# Tuning a nanobody against an HTH HARE-type domain

The target was an HTH HARE-type domain-containing protein from Candidatus Edwardsbacteria.

Target sequence: MEIVRKAPAALNLLWKEGFFKKDKSIAEVETVLHEKGYNFGSATRKALERTKFLMQKGERGNRRFIQKHPYVEIKNEKHK

Starting nanobody, numbered sequentially rather than by an antibody scheme: QVQLVESGGGLVQPGRSLRLSCAASGYIFTKYAKAWYRQAPGKQRELVASIYSGGTTDYADSVKGRFTISRDNGKNTVYLQMNSLKPEDTAVYYCNVPAEDYWGQGTQVTVSS

Backbone model:
Amino acid sequence: MEIVRKAPAALNLLWKEGFFKKDKSIAEVETVLHEKGYNFGSATRKALERTKFLMQKGERGNRRFIQKHPYVEIKNEKHK
Amino acid sequence: QVQLVESGGGLVQPGRSLRLSCAASGYIFTKYAKAWYRQAPGKQRELVASIYSGGTTDYADSVKGRFTISRDNGKNTVYLQMNSLKPEDTAVYYCNVPAEDYWGQGTQVTVSS
């Protein structure tokens, strides 16, 4: 089972690694994801905009993302 | 189980340099970010520098321009080059893999005249 297959899971990993302690642009997020071997296309932007642990800053076309709080482990008892 | 072992700490005069090393005893190294933290007596542990899987780096404002984090994936080692050391850099320095919450035992850096 692959650990990270979709943009939301990849953002969770970056949050765990402290990447969002300082604000980041979409381009900066895409760069680090690409370095990890991930390319989610437009799903990256959608995930960034929907992610609960991120706060958005800036204007349309210049959005930046920063964590609302340090990483908090989310318990998950799902099988699969 | 991965063990992290820091080395390279010591007592130095202000303005001098030290290079810390952190060797990992496992092989799951290249996908995860690596970080250096430090903790001075009576203070909370603070993030000093991070390096991400492809080489992107972040630094605490207090060390930016003076410290450089780097890594050698072939040796499973991460480094912290510390230049222009100041007394306020005195702390135990820990290396860390945040994604797995792996921590080293720490190495003492003391900057004093």
């Amino acid at each position: 089972m692959e650990i990270v297959r979709k943009a939301p899971a990849a953002l969770n990993l970056l949050w765990k690694e402290g990447f969002f302690k300082k604000d980041k642009s979409i381009a900066e997020v895409e760069t680090v994801l690409h370095e990890k071997g991930y390319n989610f296309g437009s799903a990256t932007r959608k995930a960034l905009e929907r992610t609960k642990f991120l706060m958005q800053k800036g204007e349309r076309g210049n959005r930046r993302f920063i964590q609302k709080h340090p990483y908090v482990e989310i318990k998950n008892e799902k099988h699969k | 189980q991965v063990q992290l072992v820091e080395s390279g700490g010591g007592l130095v005069q202000p303005g001098r340099s030290l290079r810390l090393s952190c060797a990992a005893s496992g092989y799951i190294f290249t996908k995860y970010a690596k970080a250096w933290y430090r903790q001075a007596p009576g203070k909370q542990r603070e993030l000093v520098a991070s390096i991400y899987s492809g080489g992107t780096t972040d630094y605490a404002d207090s060390v930016k321009g003076r410290f450089t984090i780097s890594r050698d994936n072939g040796k499973n080692t991460v480094y912290l080059q510390m230049n222009s050391l100041k007394p306020e850099d005195t702390a135990v320095y820990y290396c860390n893999v945040p994604a797995e919450d792996y921590w080293g035992q720490g190495t003492q850096v003391t900057v004093s005249s």

All structures and binding outcomes here were computed, and none was measured in an experiment.

## The CDR loops around target E17 and F19

The first trial was G54K/P98Q. In CDR2, G54 grazed target E35, while P98 in CDR3 rested against target E17. Predicted affinity worsened. The variant had no reliable docked position, so either the longer side chain at 54 or the loss of proline's rigidity could have been responsible.

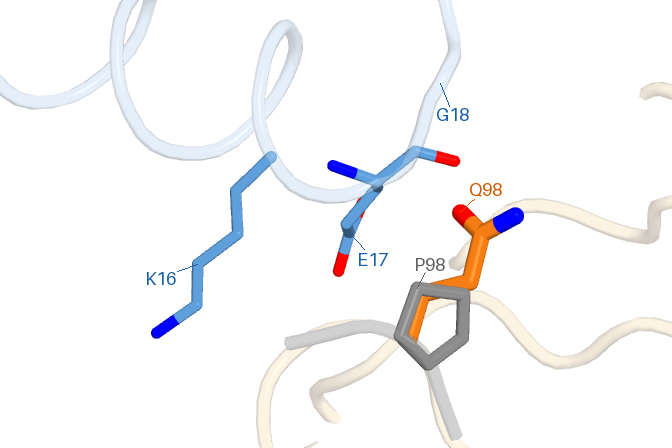
P98Q overlaid on the starting pose near target K16, E17 and G18, with the old side chain gray, the new one orange and target residues blue. Throughout, dashed lines are the polar contacts of just the one model drawn; the text goes by what most predictions agree on, which may be fewer bonds.

Next came K31W/Y52L/P98R. The backbone of CDR1's K31 hydrogen-bonded to target K36, CDR2's Y52 lay against target F19 and hydrogen-bonded to its backbone, and P98 touched target E17. This binder was predicted to underperform the starting design. No clear binding mode emerged. Losing the aromatic ring at 52 was one plausible cause among the three changes.

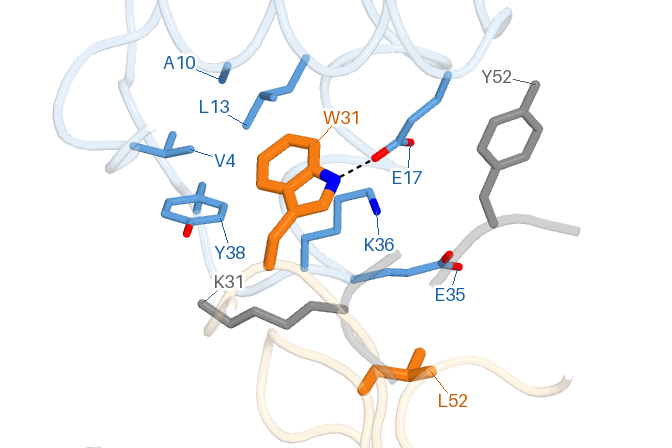
K31W and Y52L, with target residues including L13, E17, E35 and K36.

K31I/Y32L/Y52F revisited K31, with its backbone bond to target K36, and Y52, on target F19. It also changed Y32, which only brushed target E17. In this variant, the modelled interaction was strengthened, making it the best design so far.

I31 kept the backbone bond, which needs no particular side chain, and L32 met target M1. F52 gave up tyrosine's hydrogen bond but spread across target E17, G18 and F19, and neighboring S53 gained a hydrogen bond to the backbone of target V32. A better-seated ring may have helped, as may removing a positive charge near target K36, but no mutation was tested alone.

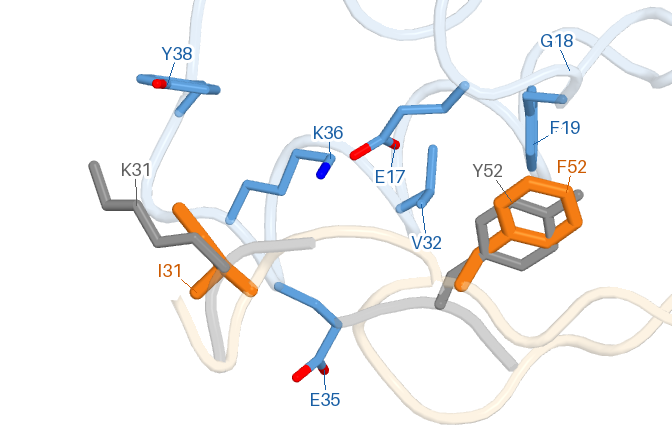
Y52F and K31I, with target residues including E17, G18, F19 and K36.

## CDR2 and its neighbors, from target K24 to E35

With those three mutations carried forward, D58Y replaced a CDR2 aspartate that leaned on target K22 and formed a salt bridge with target K24. The change was expected to leave the binder far less able to bind. Its placement became uncertain, plausibly because a bulky, neutral ring could not replace a small acid beside two lysines.

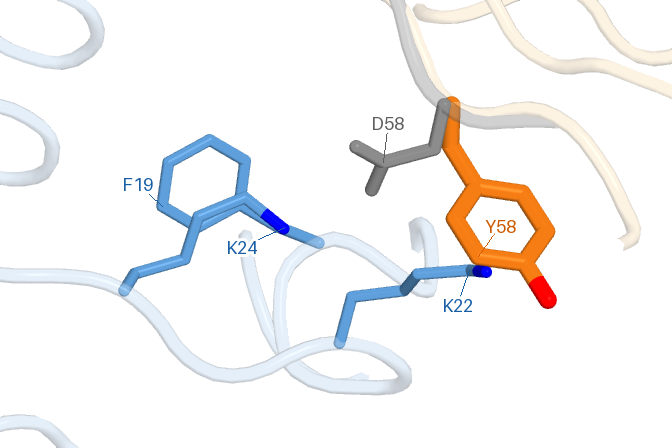
D58Y overlaid on the earlier pose, beside target F19, K22 and K24.

F52L exchanged the ring covering target E17, G18 and F19 for a branched hydrophobic side chain. Computed affinity fell sharply, and no dependable complex emerged. Hydrophobicity alone seemed insufficient: glycine leaves the target backbone exposed, and a flat ring may cover it better than leucine can.

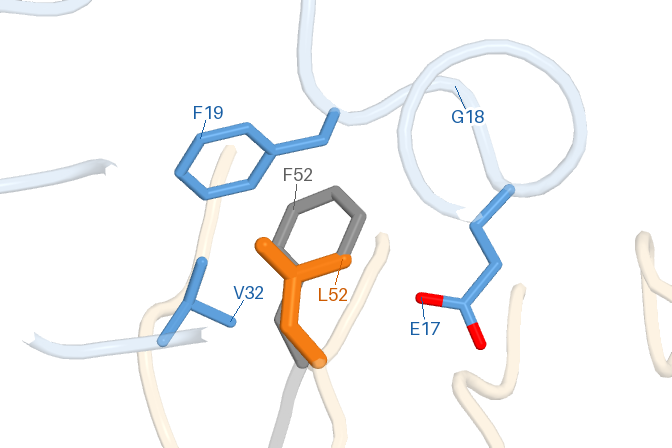
F52L on the earlier pose, with target E17, G18, F19 and V32.

F52R/S53D/D58E altered the same ring, the serine bonded to target V32 and touching E35 and K36, and the aspartate paired with target K24. In the prediction, this binder fell far behind the best design so far and had no settled position. Besides removing the ring, it put an acid near target E35 and lengthened the salt-bridging side chain, any of which might have hurt.

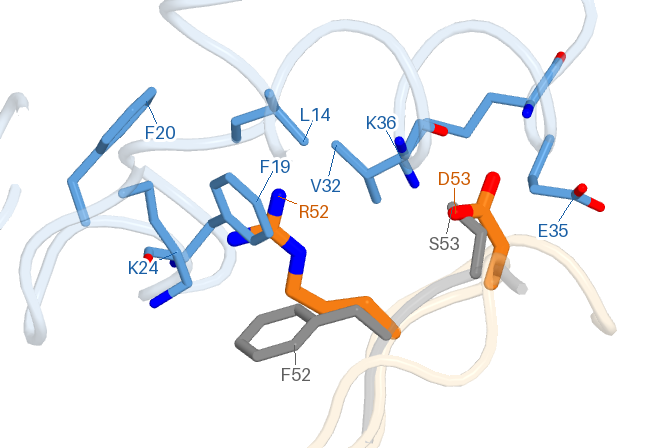
F52R and S53D on the earlier pose, with target residues including F19, V32 and E35.

A33Y/F52S added a ring in CDR1 and removed the one over target E17 to F19. The binder's A33 had nestled against target E17 and hydrogen-bonded to it through its own backbone. The modelled interaction was greatly weakened, with no trustworthy contacts to inspect. Tyrosine may have crowded position 33, or serine may have left too much of the target uncovered.

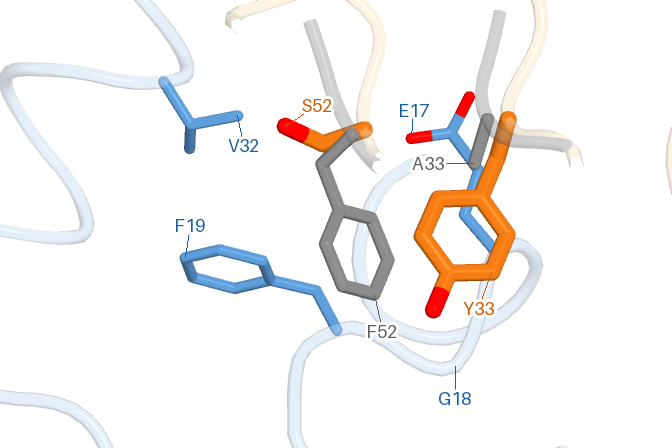
A33Y and F52S on the earlier pose, with target E17, G18, F19 and V32.

F29R/D58N changed a CDR1 phenylalanine touching target M1 and the aspartate bridging to target K24. The pair was predicted to leave the binder much less able to bind, and its docking was unresolved. Asparagine keeps aspartate's size without its charge, so a lost salt bridge was a reasonable suspect, though F29R could also have contributed.

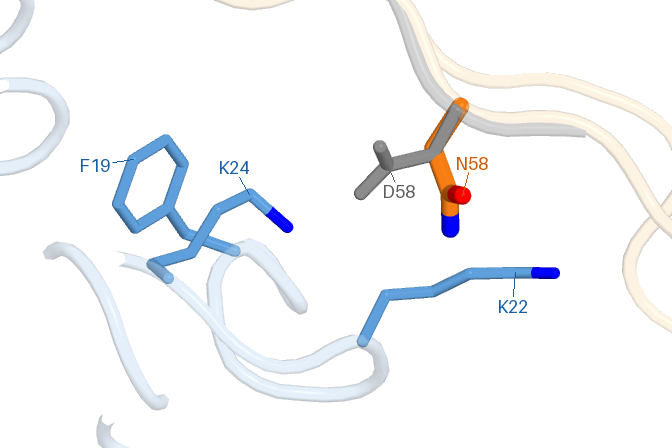
D58N on the earlier pose, with target F19, K22 and K24.

## The edge facing target V32 to K36

In L32D/G54R/E100D, the old leucine rested on target M1, the glycine skimmed target E35, and the CDR3 glutamate scarcely reached target M1. Predicted affinity dropped steeply, with no convincing bound arrangement. Any attraction between the new arginine and target E35 was apparently outweighed, perhaps by its bulk or by the charge introduced at 32.

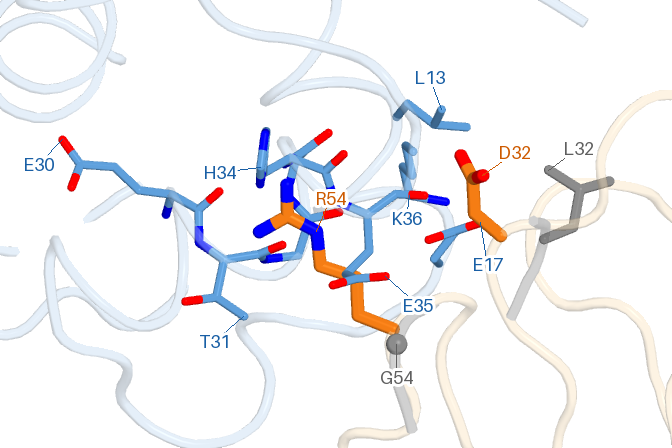
L32D and G54R on the earlier pose, with target residues including E17, E35 and K36.

G54M changed only the glycine that grazed target E35. This binder was computed to underperform the best design so far by a wide margin and could not be placed reliably. So faint a contact did not explain the loss. The loop may need a backbone shape that glycine adopts easily, or may have no room for a side chain.

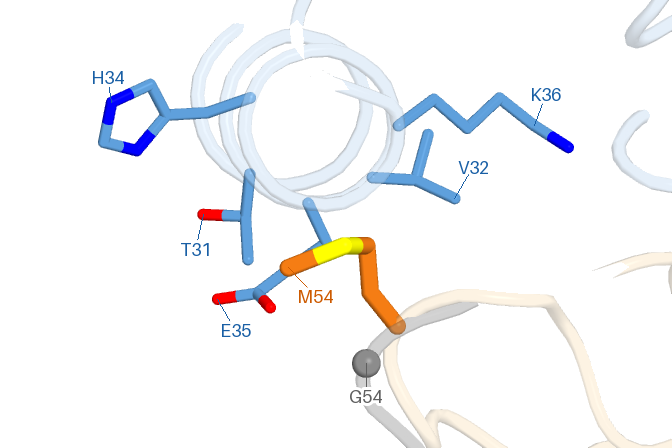
G54M on the earlier pose, with target residues including V32, H34 and E35.

S53A/T56H removed the hydroxyl from S53, which bonded to the backbone of target V32 and touched E35 and K36, and enlarged T56, by then only lightly touching target F19. The predicted interaction was strengthened, and both mutations were carried forward.

A53 lost the hydrogen bond but stayed against target E35 and K36, while H56 reached target F19 and K24. Histidine's ring may have filled space that threonine left open, and alanine may have been easier to bury than serine. Their separate contributions remained unknown.

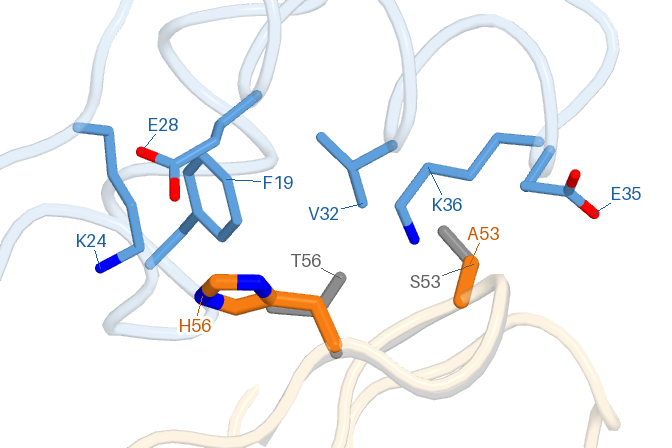
S53A and T56H, with target F19, K24, E28, V32, E35 and K36.

## Along target K16 to F19

F52L was tried again on this new background, where the ring still lay across target E17, G18 and F19. The mutation was expected to leave the binder far less able to bind. Again no firm binding mode appeared, suggesting that the added contacts of H56 could not make up for the ring.

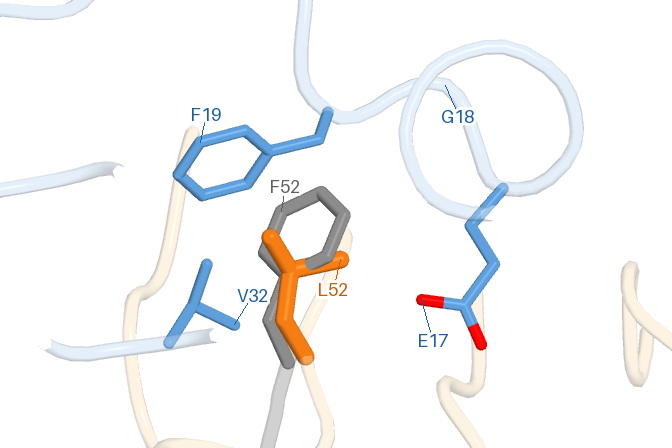
F52L overlaid on the earlier pose, near target E17, G18, F19 and V32.

F52I offered that same patch an isoleucine, which branches closer to the backbone. Modelled affinity worsened greatly, and the complex was poorly defined. With both isomers faring alike, the missing feature was probably phenylalanine's broad, flat face.

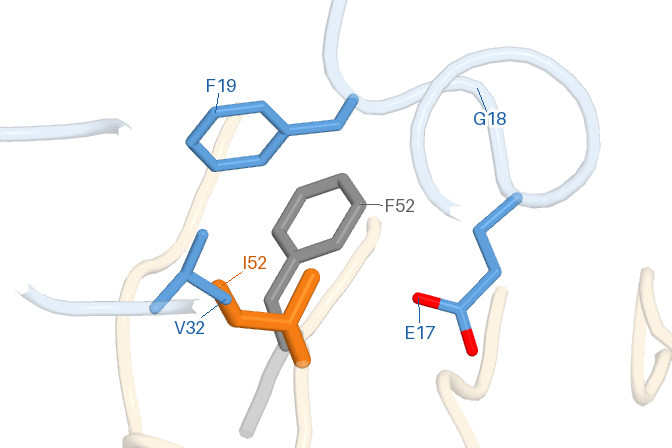
F52I on the earlier pose, with target E17, G18, F19 and V32.

G54V/P98L/A99L enlarged the glycine near target E35, the proline on target E17, and the alanine whose backbone bonded to target K16. This binder was predicted to trail far behind the best design so far, with no clear docking. The glycine change might have sufficed, given G54M, although the leucines could also have reshaped CDR3.

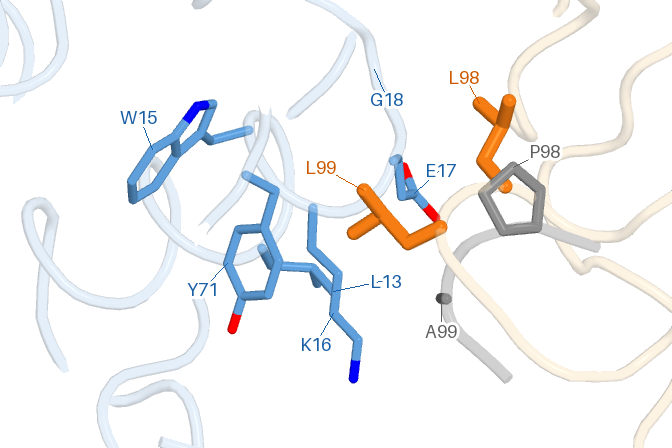
A99L and P98L on the earlier pose, with target residues including L13, K16 and E17.

A33P replaced the alanine that sat against target E17 and made a backbone hydrogen bond to it. The computed interaction was severely weakened, leaving no dependable geometry. Proline has no backbone NH to donate and restricts the chain's shape, so it may have broken that bond or distorted the loop.

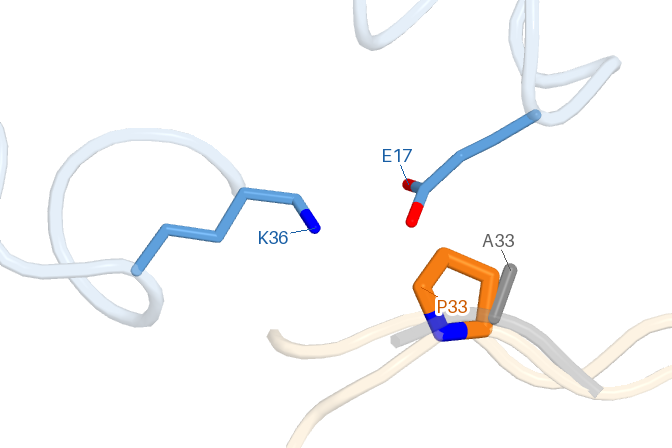
A33P on the earlier pose, with target E17 and K36.

F52E put an acid in place of the ring over target E17, G18 and F19. The prediction left this binder much less able to bind, without a settled orientation. Repulsion from target E17 may have added to the cost, but the neutral replacements suggested that losing the ring was enough.

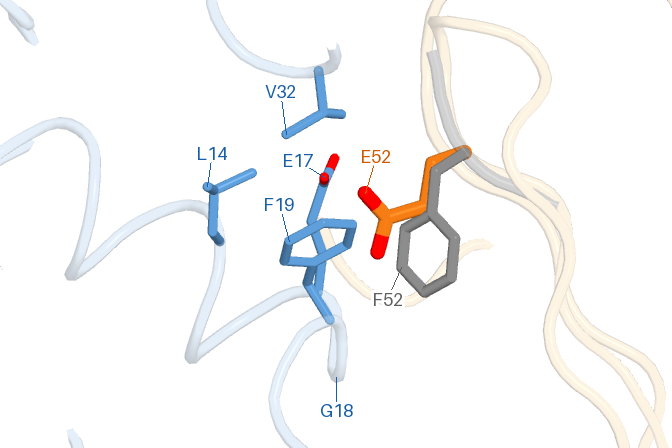
F52E on the earlier pose, with target L14, E17, G18, F19 and V32.

## The CDR1 and CDR2 flanks

I31E/L32R/G54F changed both loops. I31 lay against target K36 and bonded to it through the backbone, L32 now only brushed target E17 and K36, and G54 skimmed target E35. Predicted affinity declined heavily, and no credible complex formed. The lost glycine was again a suspect, alongside two new charges in CDR1.

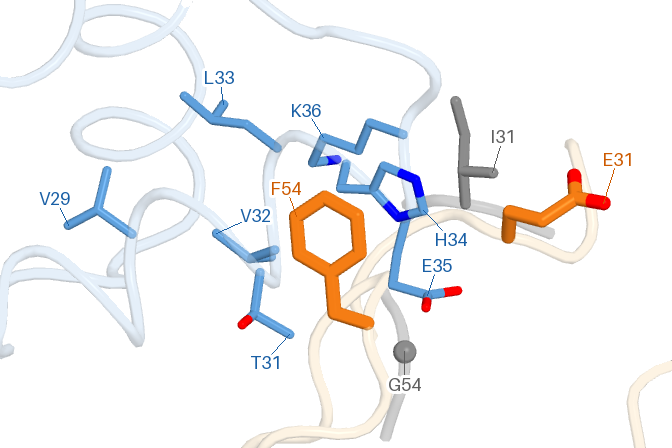
I31E and G54F on the earlier pose, with target residues including V32, E35 and K36.

F29S put a small polar residue in place of a CDR1 phenylalanine that, in this background, made no lasting contact with the target. This binder was predicted to outperform the best design so far, and the mutation was kept. S29 made no lasting contact either, so the contacts did not explain the gain. An indirect effect on the shape of CDR1 was one possibility.

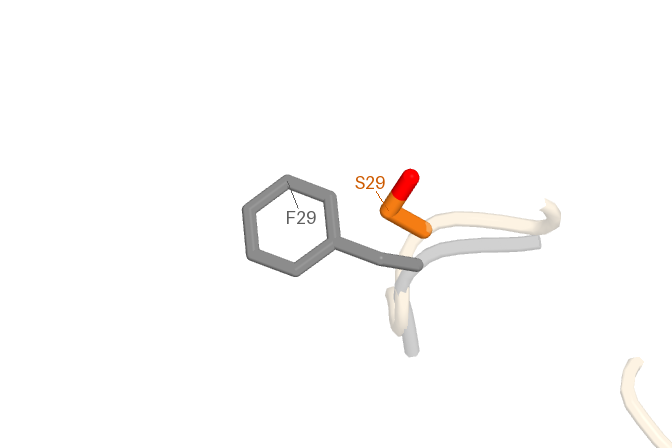
F29S, with no target residue close enough to be drawn.

D58Y was then applied to the updated binder, whose aspartate still touched target K22 and paired with target K24. The modelled interaction was greatly weakened, and the binder's position was again uncertain. Gains elsewhere had apparently not made this aspartate dispensable.

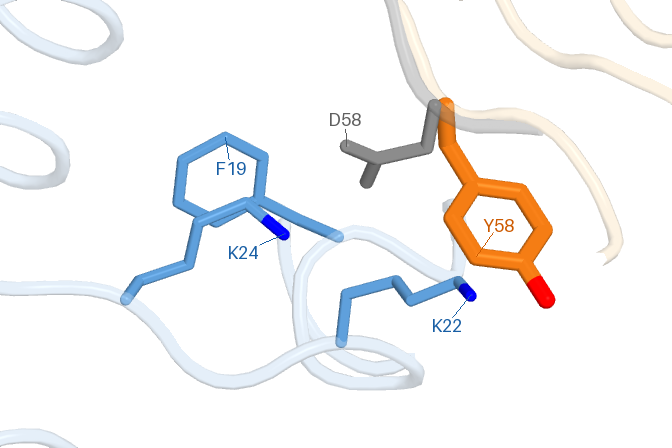
D58Y on the earlier pose, with target F19, K22 and K24.

## The whole interface

The best design overall carried F29S/K31I/Y32L/Y52F/S53A/T56H. It was predicted to bind far better than the starting nanobody, with a confidently modelled interface.

Final sequence: QVQLVESGGGLVQPGRSLRLSCAASGYISTILAKAWYRQAPGKQRELVASIFAGGHTDYADSVKGRFTISRDNGKNTVYLQMNSLKPEDTAVYYCNVPAEDYWGQGTQVTVSS

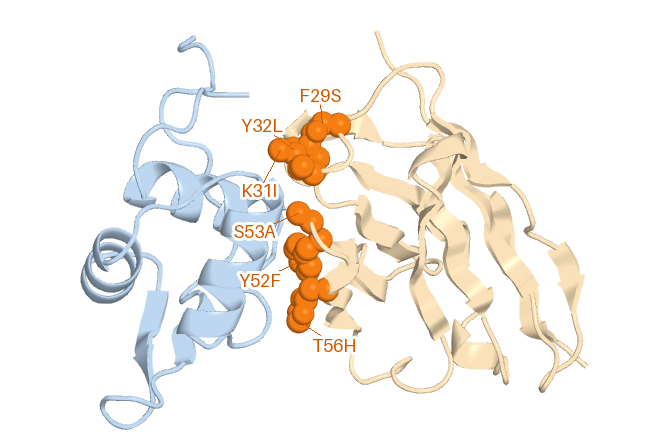
The final complex, with the target pale blue, the binder pale orange and side chains that differ from the start as orange spheres.

For this target, the predictions favored a flat aromatic ring at binder position 52, with phenylalanine covering target E17, G18 and F19. They also favored acids facing the target's loop lysines, where binder D58 paired with target K24 and binder D61, never mutated, with target K22. Backbone hydrogen bonds ran from binder positions 31, 33, 59 and 99 to target K36, E17, K22 and K16, respectively, while binder L47 rested on target K21 and binder P98 on target E17.

Around that core, the favored binder had aliphatic side chains at 31 and 32, alanine at 53 and histidine at 56, though these were supported only in combination. Serine was preferred to phenylalanine at 29, and keeping A33 and G54 looked safest. The clearest things to avoid were losing the ring at 52, trading the acid at 58 for tyrosine, placing proline at 33 and adding bulk at 54.